The target was a possible rhodanese-related sulfurtransferase from Pseudomonadota.

Target sequence: MKKFDELMNVSSEIKNISVDEAKEKLNDPNVQFIDVRDKNSFESETIGNAVNLERGLLEFYLADGSPLENEMFKKNPDKEYIVFCGLGGQSTLATKTMQDMGIKNVKNMTGGMTAWKDKK

Starting antibody Fv, numbered sequentially along each chain: VH: QVQLVQSGAEVKKPGSSVKVSCKASGGKFSYDGFSWVRQAPGQGLEYLGWIVLHTDNIKYNEKFKGRVTITADKSTSTAYMELSSLRSEDTAVYYCARSKGGSSTFDPMAYWGQGTMVTVSS VL: DVVMTQSPLSLPVTLGQPASISCRSSQSFPKFLGHILLYWFQQRPGQSPRRLIYKASDRSSGVPDRFSGSGSGTDFTLKISRVEAEDVGVYYCMQSLYSPETFGQGTKLEIK

All structures and shifts in binding described here were computed, not measured.

## Step 1: light F32→W

Light F32→W was predicted to be highly unfavorable for binding. The original phenylalanine, in CDR-L1, rested against target F60, P67 and L68, a hydrophobic patch formed by a helix and a loop. With tryptophan, the antibody could not be placed reliably on the target. The larger ring may not have fitted, and the starting design was kept.

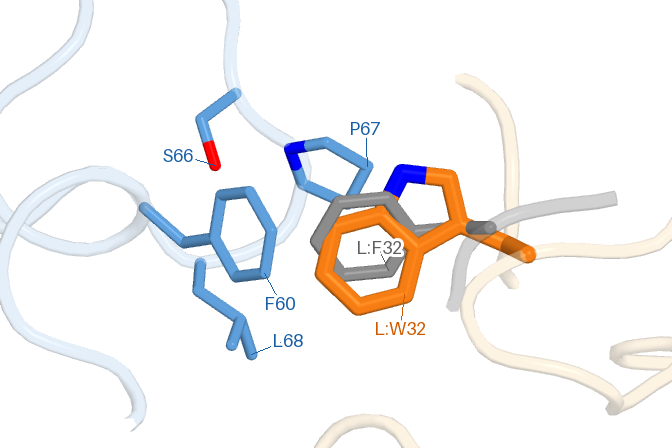
Light F32→W, with the old side chain in gray, the new one in orange, and target F60, S66, P67 and L68 in blue. These views use one predicted model apiece and draw its polar contacts as dashes; some don't hold up in repeat predictions, and the text doesn't count them.

## Step 2: light S96→G and L97→G

Together, light S96→G and L97→G were expected to weaken the complex greatly. Both CDR-L3 residues had only grazed target P67, and the variant's position was uncertain, so direct contacts explained little. Adjacent glycines could have made the loop too flexible, but neither change could be blamed alone. The pair was dropped.

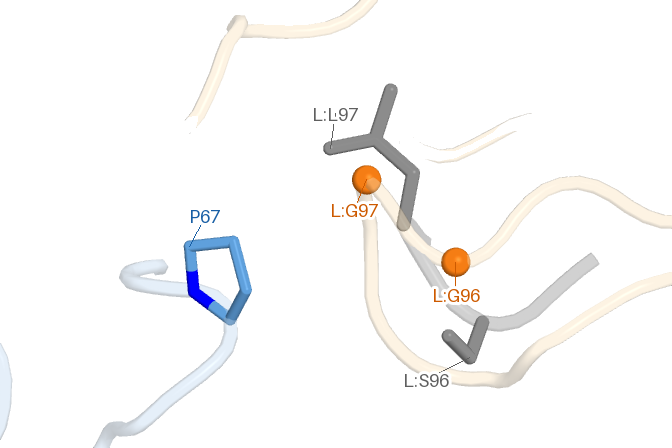
Light S96→G and L97→G beside target P67.

## Step 3: light L33→F

The light L33→F form was predicted to grip the target far less tightly than the starting design. This CDR-L1 leucine had leaned on target F60, whereas phenylalanine gave no dependable bound structure. Pairing aromatic rings can be attractive, but a rigid ring may not fit a space that suits leucine. The leucine stayed.

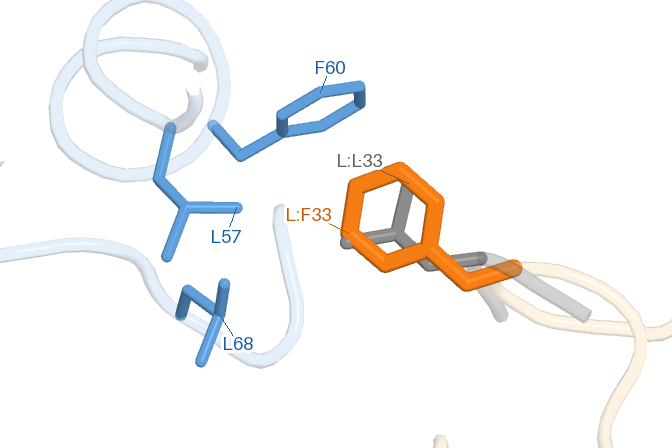
Light L33→F with target L57, F60 and L68.

## Step 4: heavy I58→L and G101→R

The modeled complex suggested that heavy I58→L with G101→R left binding about the same. At heavy 58, in CDR-H2, either side chain merely brushed target E71 and K75. In CDR-H3, the new arginine formed a salt bridge with target E43 but also brought positive charge near target K39, which the glycine had scarcely reached. Attraction and repulsion may have canceled out. Heavy K59 also lost its packing against target E71, and neither change was kept.

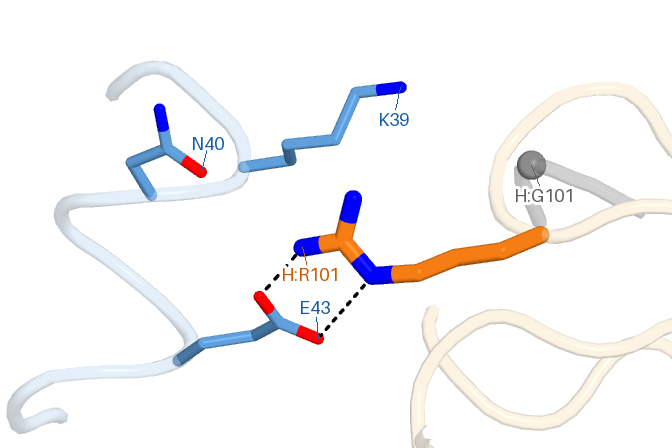
Heavy G101→R with target K39, N40 and E43.

## Step 5: heavy T55→I

With heavy T55→I in place, the antibody was predicted to bind worse. The CDR-H2 threonine had sat against target L53 and Y61, while its backbone formed a hydrogen bond with target N70. Isoleucine yielded no trustworthy arrangement to compare. It adds branched bulk and removes a hydroxyl, either of which might have been unwelcome here. The starting design remained the best design so far.

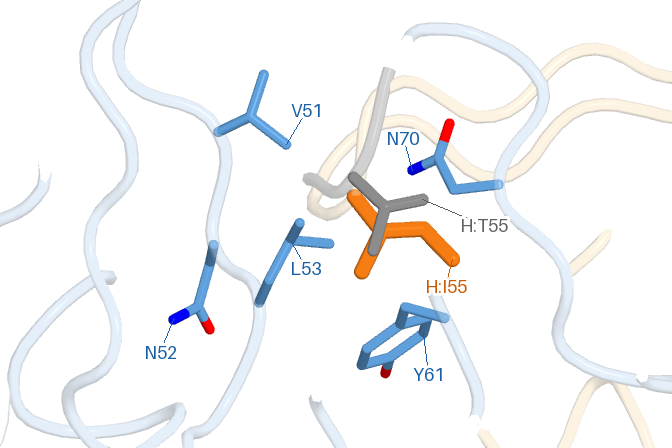
Heavy T55→I with target V51, N52, L53, Y61 and N70.

## Step 6: heavy T55→Q

Incorporating heavy T55→Q boosted predicted affinity. Glutamine preserved the packing against target L53 and Y61 and the backbone bond to target N70, and it added a hydrogen bond to target Y61. A longer side chain with a polar tip apparently suited the tyrosine, which offers both a ring to lie against and a hydroxyl to bond with.

Elsewhere, heavy K59 gained a hydrogen bond to the backbone of target P67, and the backbone of heavy G102 gained one to target K39. Heavy Y31 lost its bond to target N52, while heavy N57 and K59 lost contacts with target E71. This variant became the best design so far.

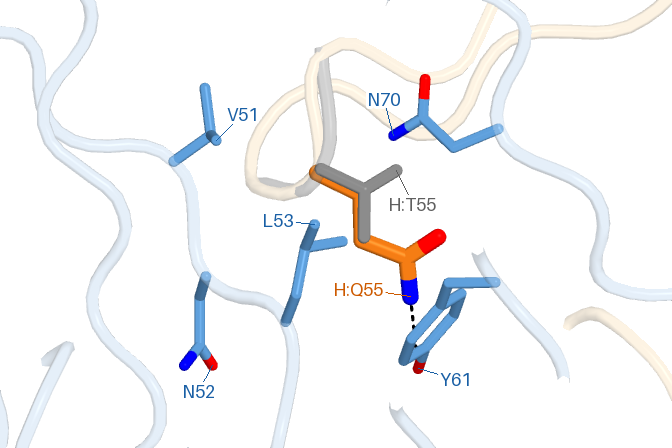
Heavy T55→Q with target V51, N52, L53, Y61 and N70.

## Step 7: heavy N57→D and light F32→L

Combining heavy N57→D with light F32→L was computed to be very unfavorable for binding. Heavy N57, in CDR-H2, had touched target N70 and hydrogen-bonded to the backbone of target E69. Light F32 had covered target F60, P67 and L68.

The variant had no convincing binding position. Aspartate would remove a hydrogen bond donor and put negative charge near an acidic target loop, while leucine would give up the aromatic ring. Either could have hurt, and both changes were discarded.

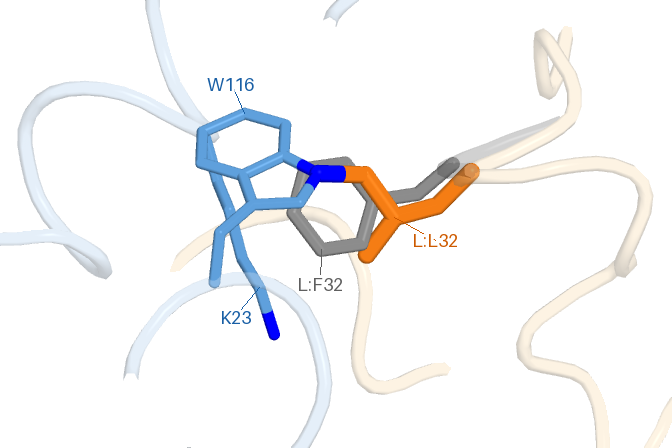
Light F32→L, with the previous antibody overlaid on the new pose and target K23 and W116 drawn.

## Step 8: heavy D56→A and T105→A

Heavy D56→A and T105→A were jointly expected to strengthen the complex. Heavy 56, in CDR-H2, lay against target V51 both before and after, and heavy 105, in CDR-H3, likewise stayed against target L68. No new contact accounted for the gain.

Both target partners are hydrophobic, so alanine may have avoided the cost of pulling a charged or polar group away from water. The two changes were carried forward together, with their separate contributions unknown.

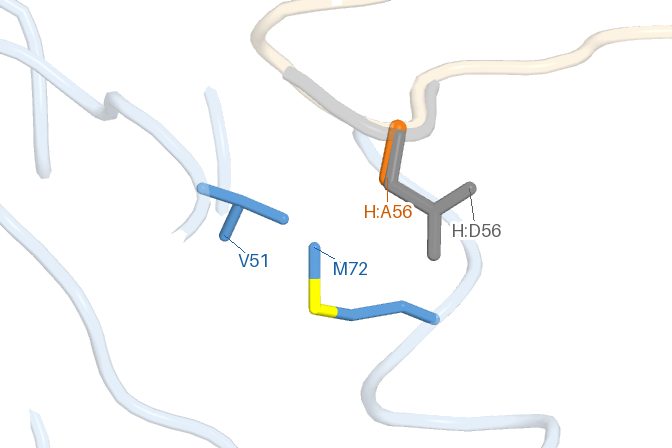
Heavy D56→A with target V51 and M72.

## Step 9: light F32→V

The light F32→V form was modeled as holding the target much less tightly than the best design so far. Phenylalanine had spanned target F60, P67 and L68, but no reliable complex emerged with valine. Although hydrophobic, valine was probably too short to cover the same surface, and it was not adopted.

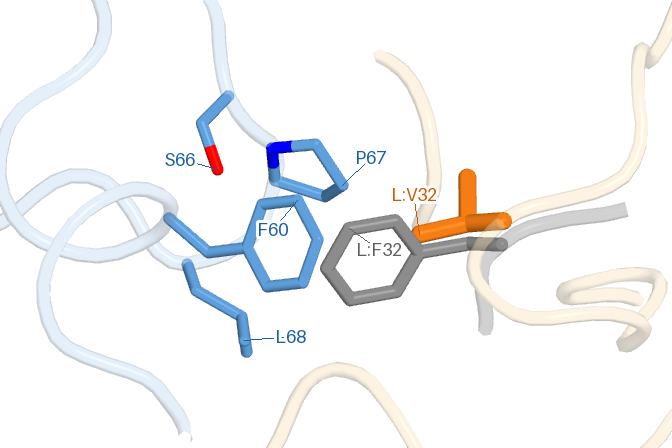
Light F32→V with target F60, S66, P67 and L68.

## Step 10: light F32→L

Modeling suggested that light F32→L on its own loosened binding sharply. The ring's contacts with target F60, P67 and L68 gave way to an uncertain placement, so even a fairly large aliphatic side chain seemed a poor substitute. This change could have been enough to explain step 7, leaving the effect of heavy N57→D unresolved. Phenylalanine was retained.

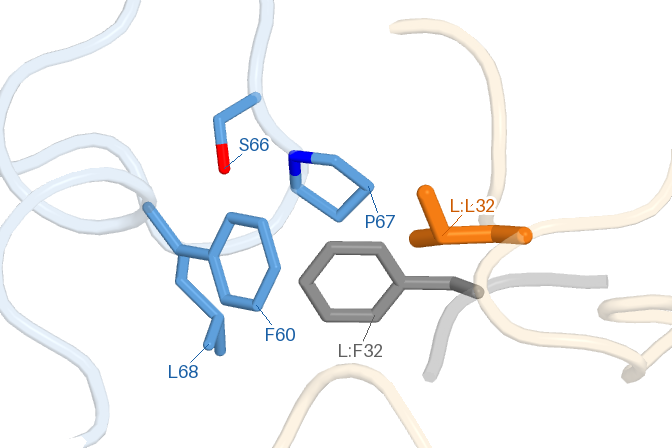
Light F32→L with target F60, S66, P67 and L68.

## Step 11: light F32→N

With light F32→N in place, the antibody was expected to bind far worse. Unlike phenylalanine, asparagine made no consistent contact with the target, as might be anticipated for a small polar group offered a greasy patch. Neighboring light L33 also lost its hold on target F60. Heavy F106 picked up packing against target L68, which apparently did not compensate, and the change was rejected.

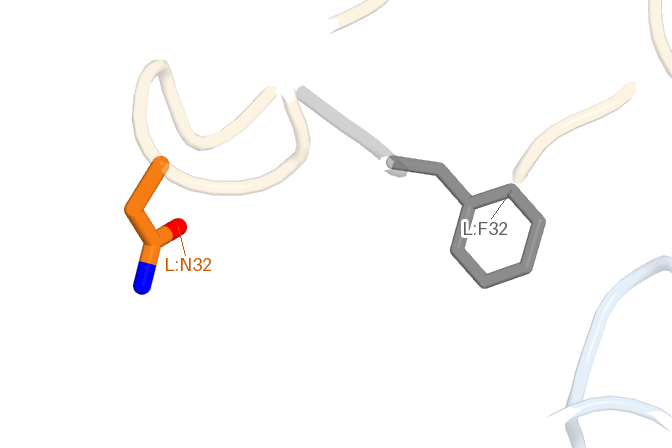
Light F32→N, with the previous antibody overlaid on the new pose and no target residue near enough to draw.

## Step 12: heavy A105→V and light S96→G

Introducing heavy A105→V with light S96→G raised predicted affinity. Where the alanine had reached only target L68, valine met target P67 as well. Light 96 barely skimmed target P67 as either serine or glycine.

The wider hydrophobic contact was a plausible source of the gain, though neither change was tested alone. The result also suggested that the loss in step 2 involved light L97→G or the pairing of glycines. Both of this step's changes entered the best design so far.

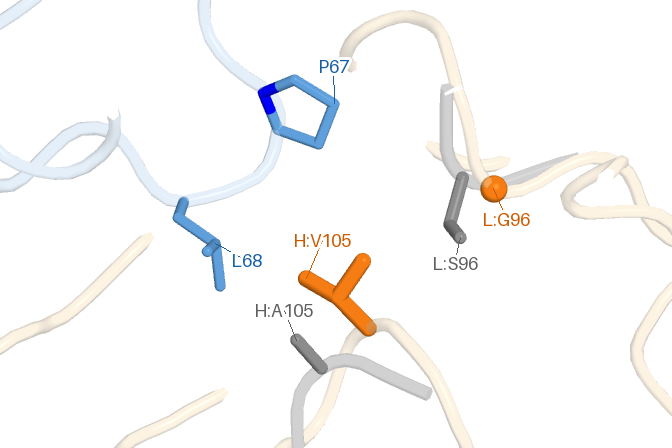
Heavy A105→V and light S96→G with target P67 and L68.

## Step 13: heavy Y31→L

Heavy Y31→L was predicted to be favorable for binding. By this stage, the CDR-H1 tyrosine lay against target K39 and hydrogen-bonded to its backbone. Leucine gave up that bond but packed against both target K39 and E43, a helical turn apart. Charged residues like these still have carbon stems on which a nonpolar side chain can rest.

New hydrogen bonds also appeared, from heavy S30 to target E43 and from heavy H54 to target N52. The smaller side chain may have let the surrounding loops settle more closely, and the change was kept.

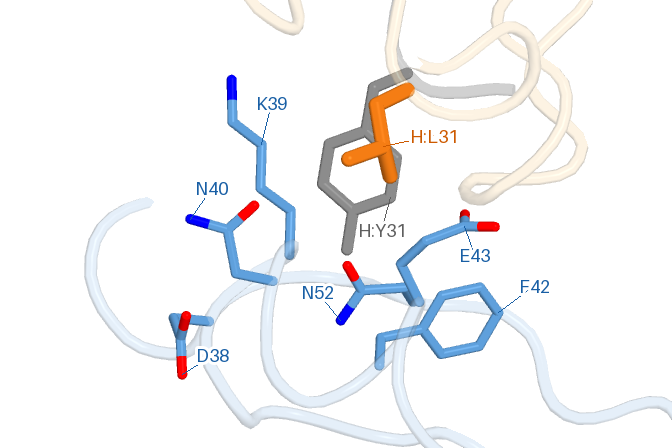
Heavy Y31→L with target D38, K39, N40, F42, E43 and N52.

## Step 14: heavy L31→G and S103→T

Heavy L31→G with S103→T was expected to weaken the complex. Glycine kept only a glancing touch on target K39 and E43, where leucine had packed. Heavy H54 gained contact with target K39 but lost its recently added bond to target N52. In CDR-H3, threonine pressed against target L68, which serine had hardly reached.

Losing the leucine was the likelier cause, although the two changes were not separated. Neither was carried forward.

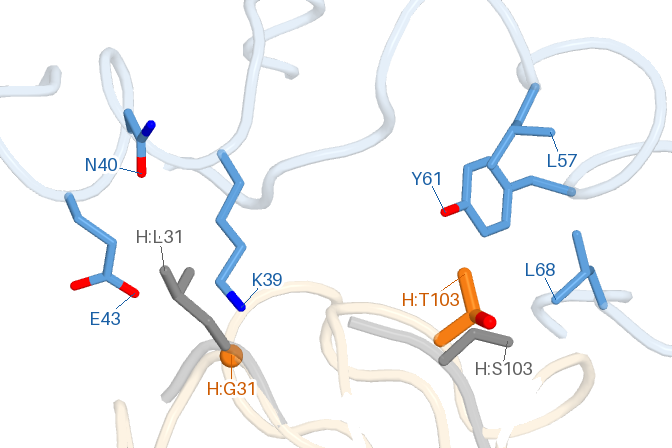
Heavy L31→G and S103→T with target K39, N40, E43, L57, Y61 and L68.

## What the predictions favored

The best design overall came from step 13 and was predicted to bind far better than the start, with a confidently modeled interface. It carried heavy Y31→L, T55→Q, D56→A and T105→V, plus light S96→G.

Final sequence: VH: QVQLVQSGAEVKKPGSSVKVSCKASGGKFSLDGFSWVRQAPGQGLEYLGWIVLHQANIKYNEKFKGRVTITADKSTSTAYMELSSLRSEDTAVYYCARSKGGSSVFDPMAYWGQGTMVTVSS VL: DVVMTQSPLSLPVTLGQPASISCRSSQSFPKFLGHILLYWFQQRPGQSPRRLIYKASDRSSGVPDRFSGSGSGTDFTLKISRVEAEDVGVYYCMQGLYSPETFGQGTKLEIK

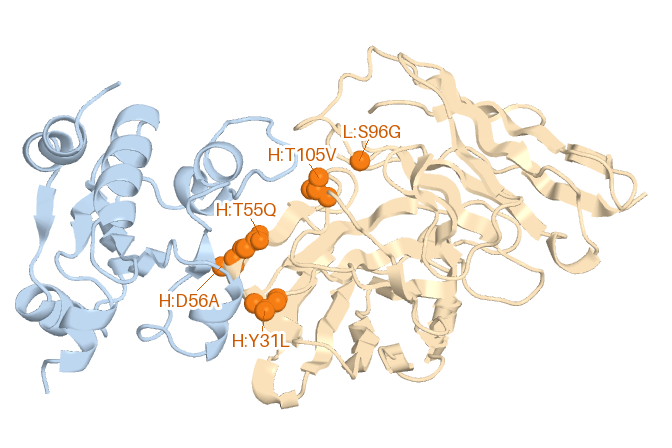
The whole final complex, with the target in pale blue, the antibody in pale orange, and side chains that differ from the start as orange spheres.

The predictions favored closely fitted hydrophobic cover over target F60, P67 and L68. Light F32 did far better there than tryptophan, leucine, valine or asparagine, and light L33 did far better than phenylalanine. Light L37 and a small nonpolar residue at heavy 105, valine in the best design, completed that cover.

In CDR-H2, they favored a mix of packing and hydrogen bonding. Heavy H54 bonded to target N52, and heavy Q55 offered a long polar side chain to target Y61. Uncharged heavy A56, introduced as part of a pair, faced target V51, while heavy N57 and K59 met the target loop from L68 to N70. At the helix bearing target K39 and E43, leucine was preferred at heavy 31, with heavy S30 supplying a hydrogen bond and heavy framework K74 a salt bridge to target E43.

On these predictions, the things to avoid were replacing light F32, enlarging light L33 and putting isoleucine at heavy 55. Paired changes also argued against glycines at both light 96 and 97 and, less certainly, against removing the side chain at heavy 31.